The target is a putative transcriptional regulator from Actinomycetes.

Target sequence: MDETQGYCSVFHRAVELIGRRWNGPIIRALLDGADRFGEIRSRIPGLTDRLLAQRLRELEREGVVERASSATTVHYTLTTKGHSLAPVIESIAQWAAAWEPPGSTSSAQGRSAADSRRR

Starting binder sequence: SREEIRIDVPDGAPVVFLSVMDKVEEGSEESKEEILEQAKAELKEVRKILVAESGDPELMAEFFDKKYPQMIEDIEELLAQ

Here is the predicted structure of the unmutated complex.
């Protein structure tokens, strides 16, 4: 593996997968029991049907989700690989809860590092 | 009761939308006009099934028809790329 191009390429791909816009929230919705397209969409404010479809297609190609369709419904289930992301997603959620309180401007919160030690 | 009416936003539009996305990304030989007409026909069939299976068919039809223009606009935007 090339040091410049292949700097821990497995880790890099994992971070890119989880960190791509919308993927974390989508995986979390699936872990929390949503499995229909509309259910996933409704849990994530700001996500359009086009973006959700694109992300689910990518997650399907990555082996994270499986799609099952009938004439009128689309269901998504997590694969074994997808379920194994649960601890990663939970760690992100716990970190966010510790540092990013609800309803605040996220960038402004980073300047209060001294205050976080009291928590 | 009326709670059942609000639970099932029709998932049929995503089925049709995903089919169109697959055709666009895989390079279908069909023209954009042909793909759009096929999508409209498929949405008509989805509507028929959803209305027939609904506990309140008139409300389901009304809800579907309210959403239909946005479904078509989304498909047209996908085809315009």
């Amino acid at each position: 593996m090339d040091e410049t191009q292949g700097y821990c390429s497995v880790f890099h791909r994992a971070v890119e997968l989880i960190g791509r816009r919308w993927n974390g929230p989508i995986i979390r919705a699936l872990l929390d029991g949503a499995d229909r397209f509309g259910e996933i969409r409704s849990r994530i404010p700001g996500l359009t049907d086009r973006l959700l479809a694109q992300r689910l297609r990518e997650l399907e190609r990555e082996g994270v989700v499986e799609r099952a369709s009938s004439a009128t419904t689309v269901h998504y289930t997590l694969t074994t690989k997808g379920h194994s992301l649960a601890p990663v997603i939970e760690s992100i959620a716990q970190w966010a809860a510790a540092w990013e309180p609800p309803g605040s401007t996220s960038s402004a919160q980073g300047r209060s590092a001294a205050d976080s030690r009291r928590r | 009761s009326r709670e059942e009416i609000r639970i099932d936003v029709p998932d049929g539009a995503p089925v049709v939308f995903l089919s169109v996305m697959d055709k666009v990304e895989e390079g279908s030989e069909e023209s954009k006009e042909e793909i759009l007409e096929q999508a409209k026909a498929e949405l008509k069939e989805v509507r028929k099934i959803l209305v027939a299976e609904s506990g309140d068919p008139e409300l389901m039809a009304e809800f579907f028809d309210k959403k239909y223009p946005q479904m078509i606009e989304d498909i047209e935007e996908l085809l315009a790329q």

All structures here were modeled, so every effect on binding is a prediction rather than a measurement.

In the E25R mutant, predicted recognition of the target was poorer than in the starting design. The mutation reversed a charge in the binder's first helix, but neither version could be placed reliably on the target, so no contact explained the drop. The starting design was kept.

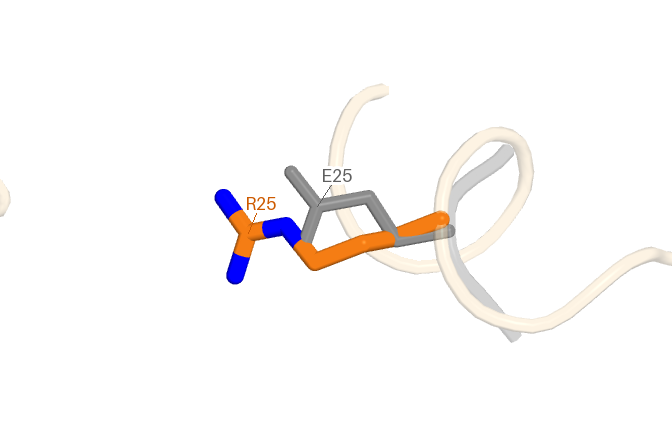
E25R, with the old binder laid onto the new pose and no target residue near enough to draw; close-ups show the old side chain in gray, the new in orange and target residues in blue. Each close-up shows one of several predicted models, with close polar atoms joined by dashes; only those that persist from model to model count as bonds in the text.

The F17Y mutant showed improved predicted binding. With Phe17 the binder had no dependable placement, whereas Tyr17, in the first helix, settled against the target's helical Asp49, Arg50 and Ala53. The added hydroxyl probably suited this charged patch better than a bare ring. This became the best design so far.

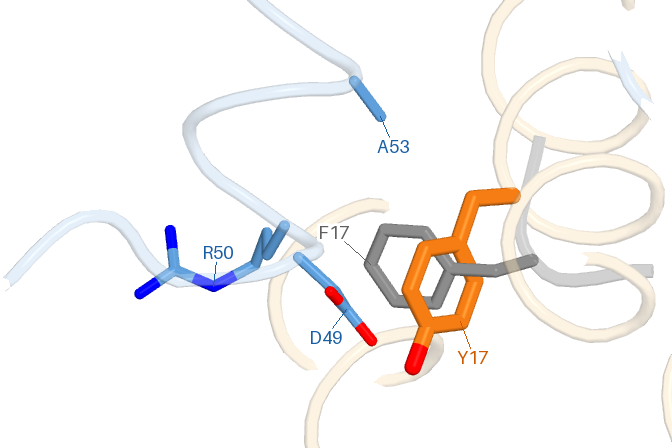
F17Y with target Asp49, Arg50 and Ala53.

D8Q/L78V made the binder less sticky toward the target in the model. Binder Asp8 had formed a salt bridge with target Arg41, and Leu78, in the third helix, had rested against target Arg50 and Gln54. With one charge removed and one hydrophobic side chain shortened, the placement became uncertain. Either mutation could have been responsible, and both were dropped.

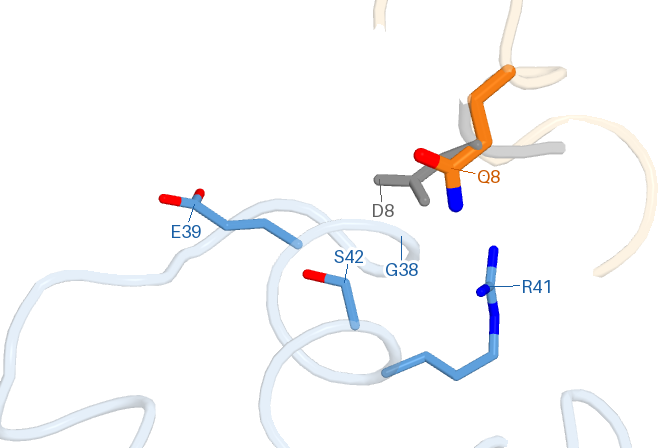
D8Q, laid onto the earlier design's pose, with target Gly38, Glu39, Arg41 and Ser42.

The L50D form was predicted to perform far worse than the best design so far. Leu50, in the binder's second helix, had leaned on Thr72 in a target loop, and with aspartate there no convincing complex emerged. A short, charged side chain was presumably a poor substitute at a hydrophobic contact, so leucine stayed.

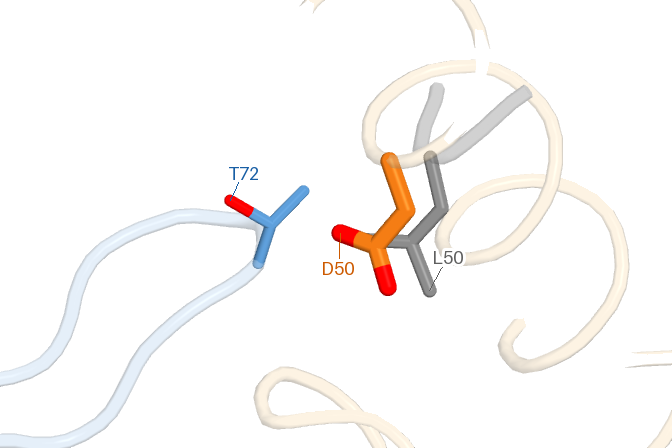
L50D with target Thr72.

With M71Y/D74N, modeled recognition of the target was better. Both positions lay in the binder's third helix, and neither Met71 nor Tyr71 made lasting contact with the target. Binder Asp74 had lain against target Arg50, while Asn74 hydrogen-bonded to target Asp49. Replacing an acid with an amide near another acid may have helped, but the mutations were not tested separately. Both were carried forward.

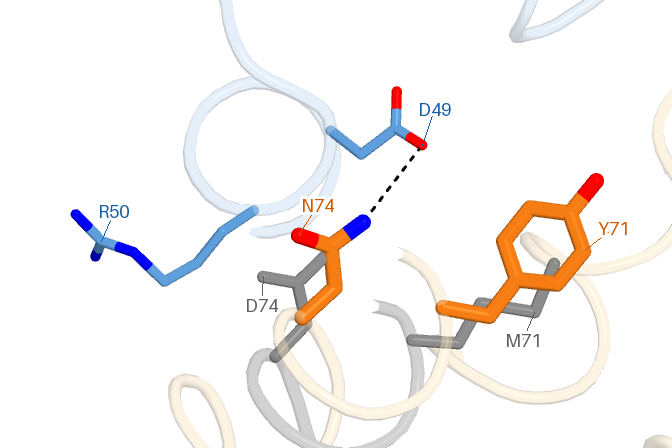
M71Y/D74N with target Asp49 and Arg50.

The P14A mutant showed greatly improved predicted binding. Ala14 sat against target Phe37 just as Pro14 had, and the new contacts appeared nearby in the first helix. Binder Ile7 met target Gly38, and binder Asp11 hydrogen-bonded to the backbone of Phe37 and Gly38. Proline lacks the amide hydrogen that a helix uses, so alanine may have let this stretch seat more closely. It became the best design so far.

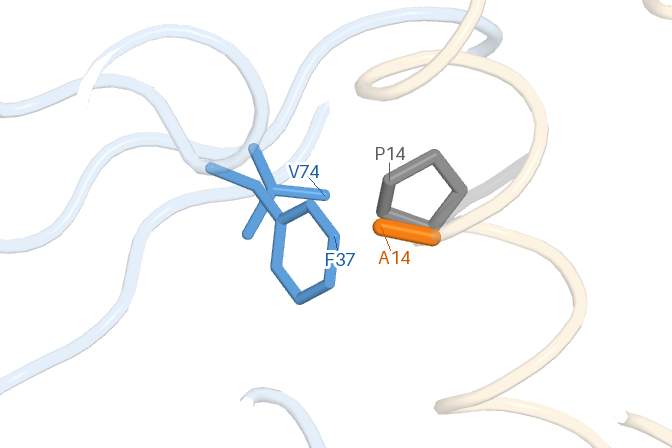
P14A with target Phe37 and Val74.

V51I left the binder about as sticky as before in the model. Neither valine nor isoleucine at this second-helix position engaged the target consistently. Binder Val46 picked up a contact with target Thr72, to no evident benefit, and the mutation was not kept.

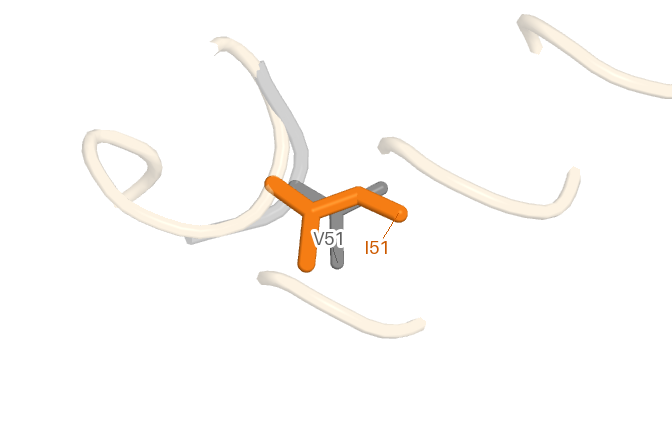
V51I, with no target residue near enough to draw.

The M21F form was expected to perform far worse than the best design so far. Met21, in the first helix, had lain across target Ala53, Gln54 and Arg57, and Phe21 missed Gln54. Binder Val46 gained Thr72, but Tyr17 lost Ala53, and Glu77 lost both its packing and its salt bridge with target Arg50. The rigid ring probably could not follow the target helix as flexible methionine did, and so disturbed its neighbors. Met21 was retained.

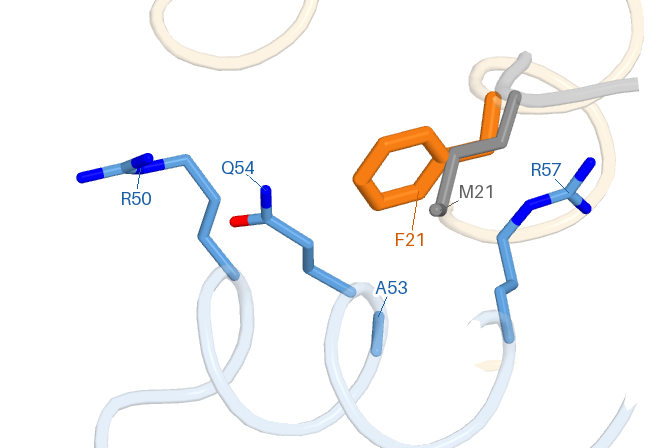
M21F with target Arg50, Ala53, Gln54 and Arg57.

In the D11A/V15K mutant, predicted recognition was much poorer. Binder Asp11 had nestled against target Arg36 and Thr73, formed a salt bridge with Arg36, and hydrogen-bonded to the backbone of Phe37, Gly38 and Val74. Ala11 kept only the Thr73 contact. Binder Val15 had covered target Ala71 through Val74, whereas Lys15 shifted to Ser70 through Thr72 and hydrogen-bonded to the Ser70 backbone. Binder Asn74 gained a contact with target Arg50, but Tyr17 lost a hydrogen bond it had by then formed with Asp49. Losing the aspartate's network looked costly, though the lysine may have shared the blame. Neither was kept.

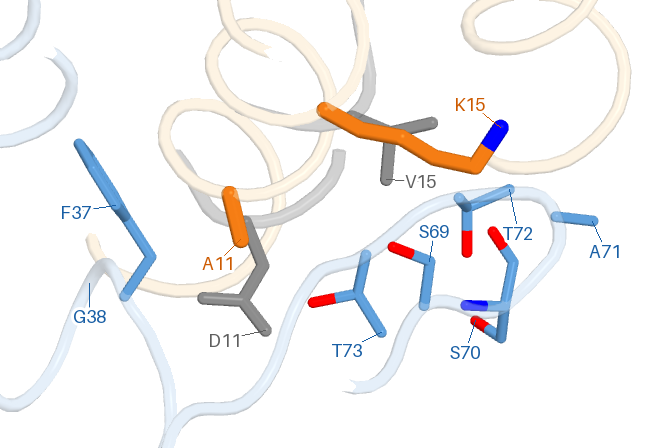
D11A/V15K with target Phe37, Gly38, Ser69, Ser70, Ala71, Thr72 and Thr73.

The P69K mutant showed essentially unchanged predicted binding. Neither proline nor lysine at this spot in the binder's third helix was in regular contact with the target, which probably explained the indifference. Pro69 stayed.

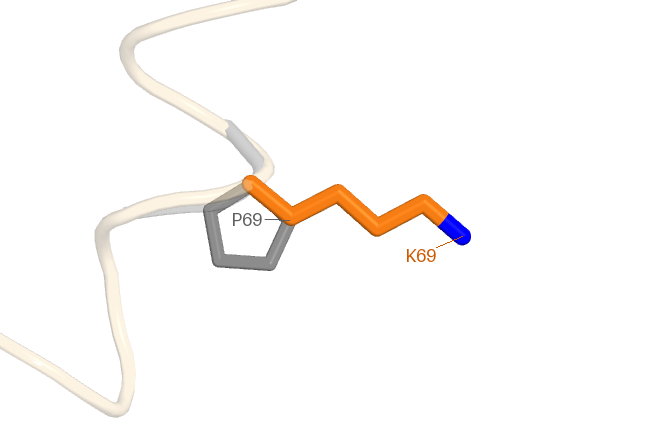
P69K, with no target residue near enough to draw.

E25R, now made in the best design so far, rendered the binder less sticky in the model. Binder Glu25 had lain against target Arg57 and formed salt bridges with Arg57 and Arg61. Arg25 gave these up and brought a positive charge close to Arg61. Attraction had apparently turned into repulsion, and glutamate was retained.

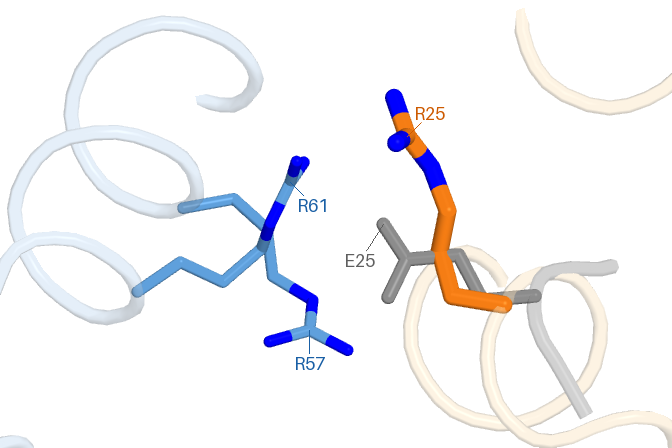
E25R with target Arg57 and Arg61.

The L50R form was predicted to perform worse than the best design so far. The binder's new arginine traded leucine's packing against target Thr72 for a hydrogen bond to its backbone, and came close to the like-charged Arg36. Binder Val46 gained Thr72, but Asp11 lost its hold on target Thr73 and Val74, and Gly12 lost its backbone hydrogen bond with Thr72. Since aspartate had also hurt, the position seemed to prefer a hydrophobic side chain to either charge. Leu50 stayed.

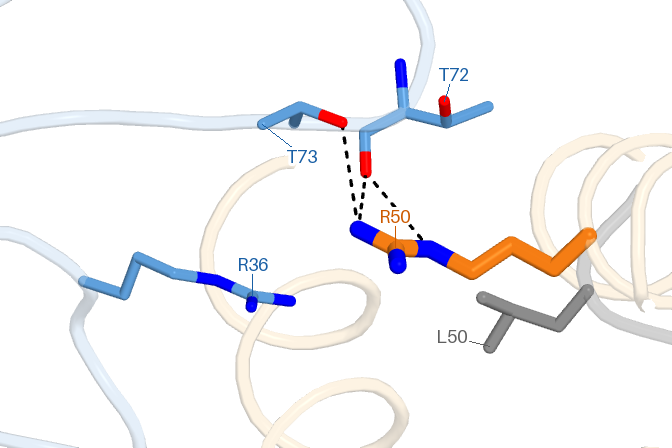
L50R with target Arg36, Thr72 and Thr73.

With V46H, modeled recognition of the target was far poorer. Valine and histidine at this second-helix position both only grazed target Ala71 and Thr72, and the one contact lost was between binder Val15 and Ala71. That hardly explained so large a drop, though the bulkier, more polar ring may have upset the binder's own packing. The mutation was discarded.

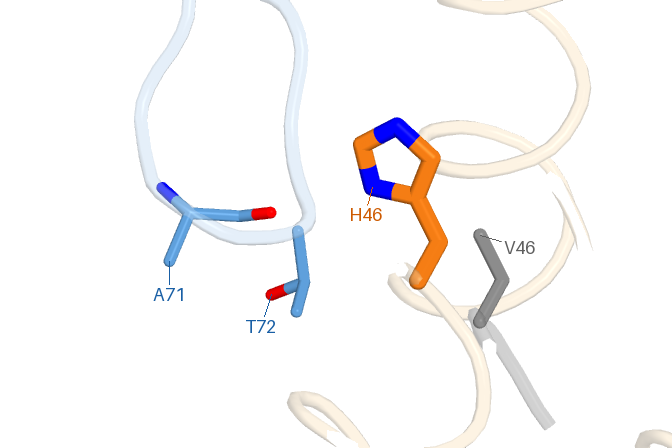
V46H with target Ala71 and Thr72.

The Y17Q mutant showed sharply reduced predicted binding. Binder Tyr17 had hydrogen-bonded to target Asp49 while resting on Asp49 and Ala53, and with Gln17 the binder could no longer be positioned with any certainty. Glutamine can donate a hydrogen bond, but it probably lacked the ring's surface and reach. Tyrosine was kept.

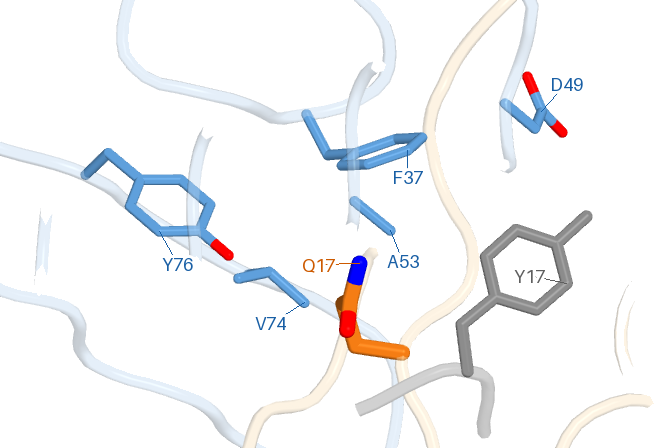
Y17Q, laid onto the earlier design's pose, with target Phe37, Asp49, Ala53, Val74 and Tyr76.

P10A made the binder stickier toward the target in the model. Proline and alanine alike only brushed target Phe37 and Gly38, so direct contacts did not account for the gain. Removing another proline from the first helix may have steadied the backbone beside binder Asp11. This became the best design so far.

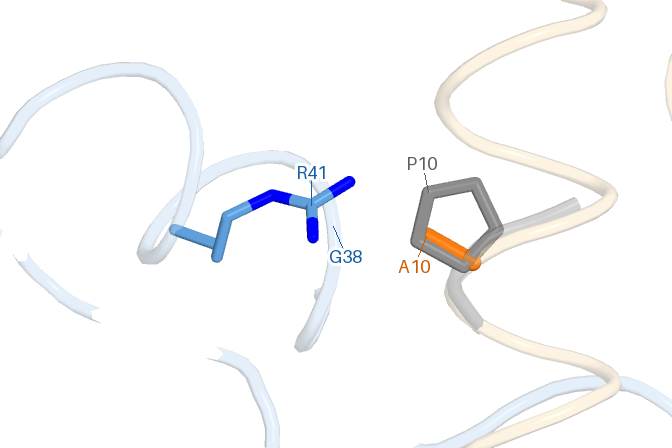
P10A with target Gly38 and Arg41.

The Y17H form was expected to perform far worse than the best design so far. Binder Tyr17 had both touched and hydrogen-bonded to target Asp49, while His17 left the complex ill-defined. With phenylalanine, glutamine and histidine all faring worse, the site appeared to need tyrosine's combination of a large ring and a hydroxyl at its tip. Tyr17 stayed.

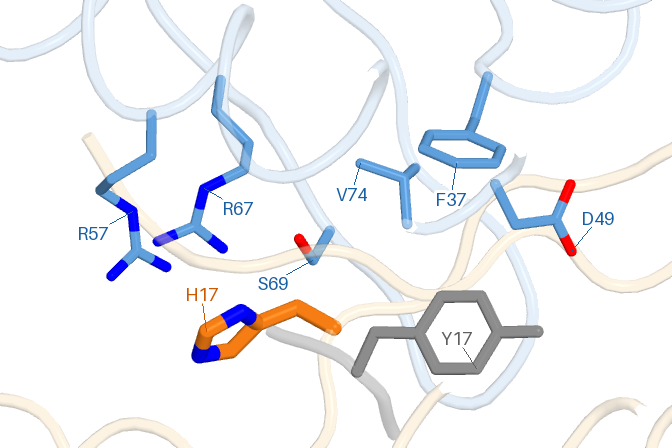
Y17H, laid onto the earlier design's pose, with target Phe37, Asp49, Arg57, Arg67, Ser69 and Val74.

The best design overall carried P10A/P14A/F17Y/M71Y/D74N. It was predicted to bind far better than the starting design, and its modeled interface was well defined.

Final binder sequence: SREEIRIDVADGAAVVYLSVMDKVEEGSEESKEEILEQAKAELKEVRKILVAESGDPELMAEFFDKKYPQYIENIEELLAQ

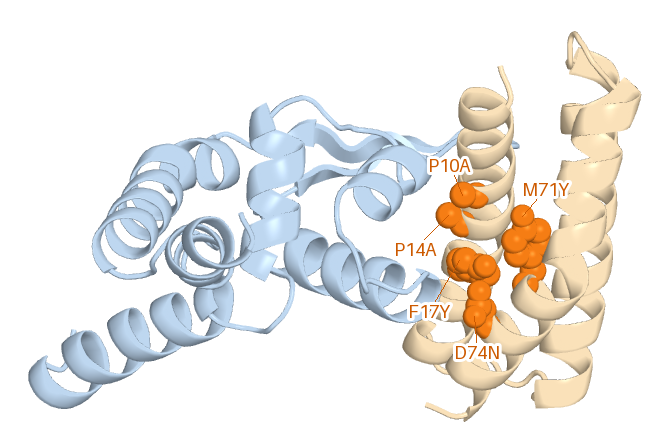
The whole final complex, with the target in pale blue, the binder in pale orange and side chains that differ from the start as orange spheres.

The predictions favored a binder whose first helix carried most of the interface, with acids facing the target's arginines. Binder Asp8 and Asp11 paired with Arg36, Asp22 with Arg57, Glu25 with Arg57 and Arg61, and the third helix's Glu77 with Arg50. Asp11 also gripped the target backbone, as did the main chain of Gly12. Between these charges, the models favored tyrosine at binder position 17 for target Asp49, flexible methionine at 21, and alanine over proline at 10 and 14.

Aliphatic side chains completed the modeled interface, although several were never varied alone. Binder Ile7 lay by target Arg36, Gly38 and Glu39, Val15 along Ala71 through Val74, Leu18 against Arg67 and Val74, Ile49 and Leu50 against Thr72, and Leu78 against Arg50 and Gln54. Tyr71 and Asn74 helped as a pair but held no steady target contact in the final model, and the mutations at binder positions 51 and 69 made little difference. The predictions argued against arginine at binder position 25, either charge at 50, phenylalanine at 21, histidine at 46, giving up Asp11 and Val15 or Asp8 and Leu78 as pairs, and every tested alternative to Tyr17.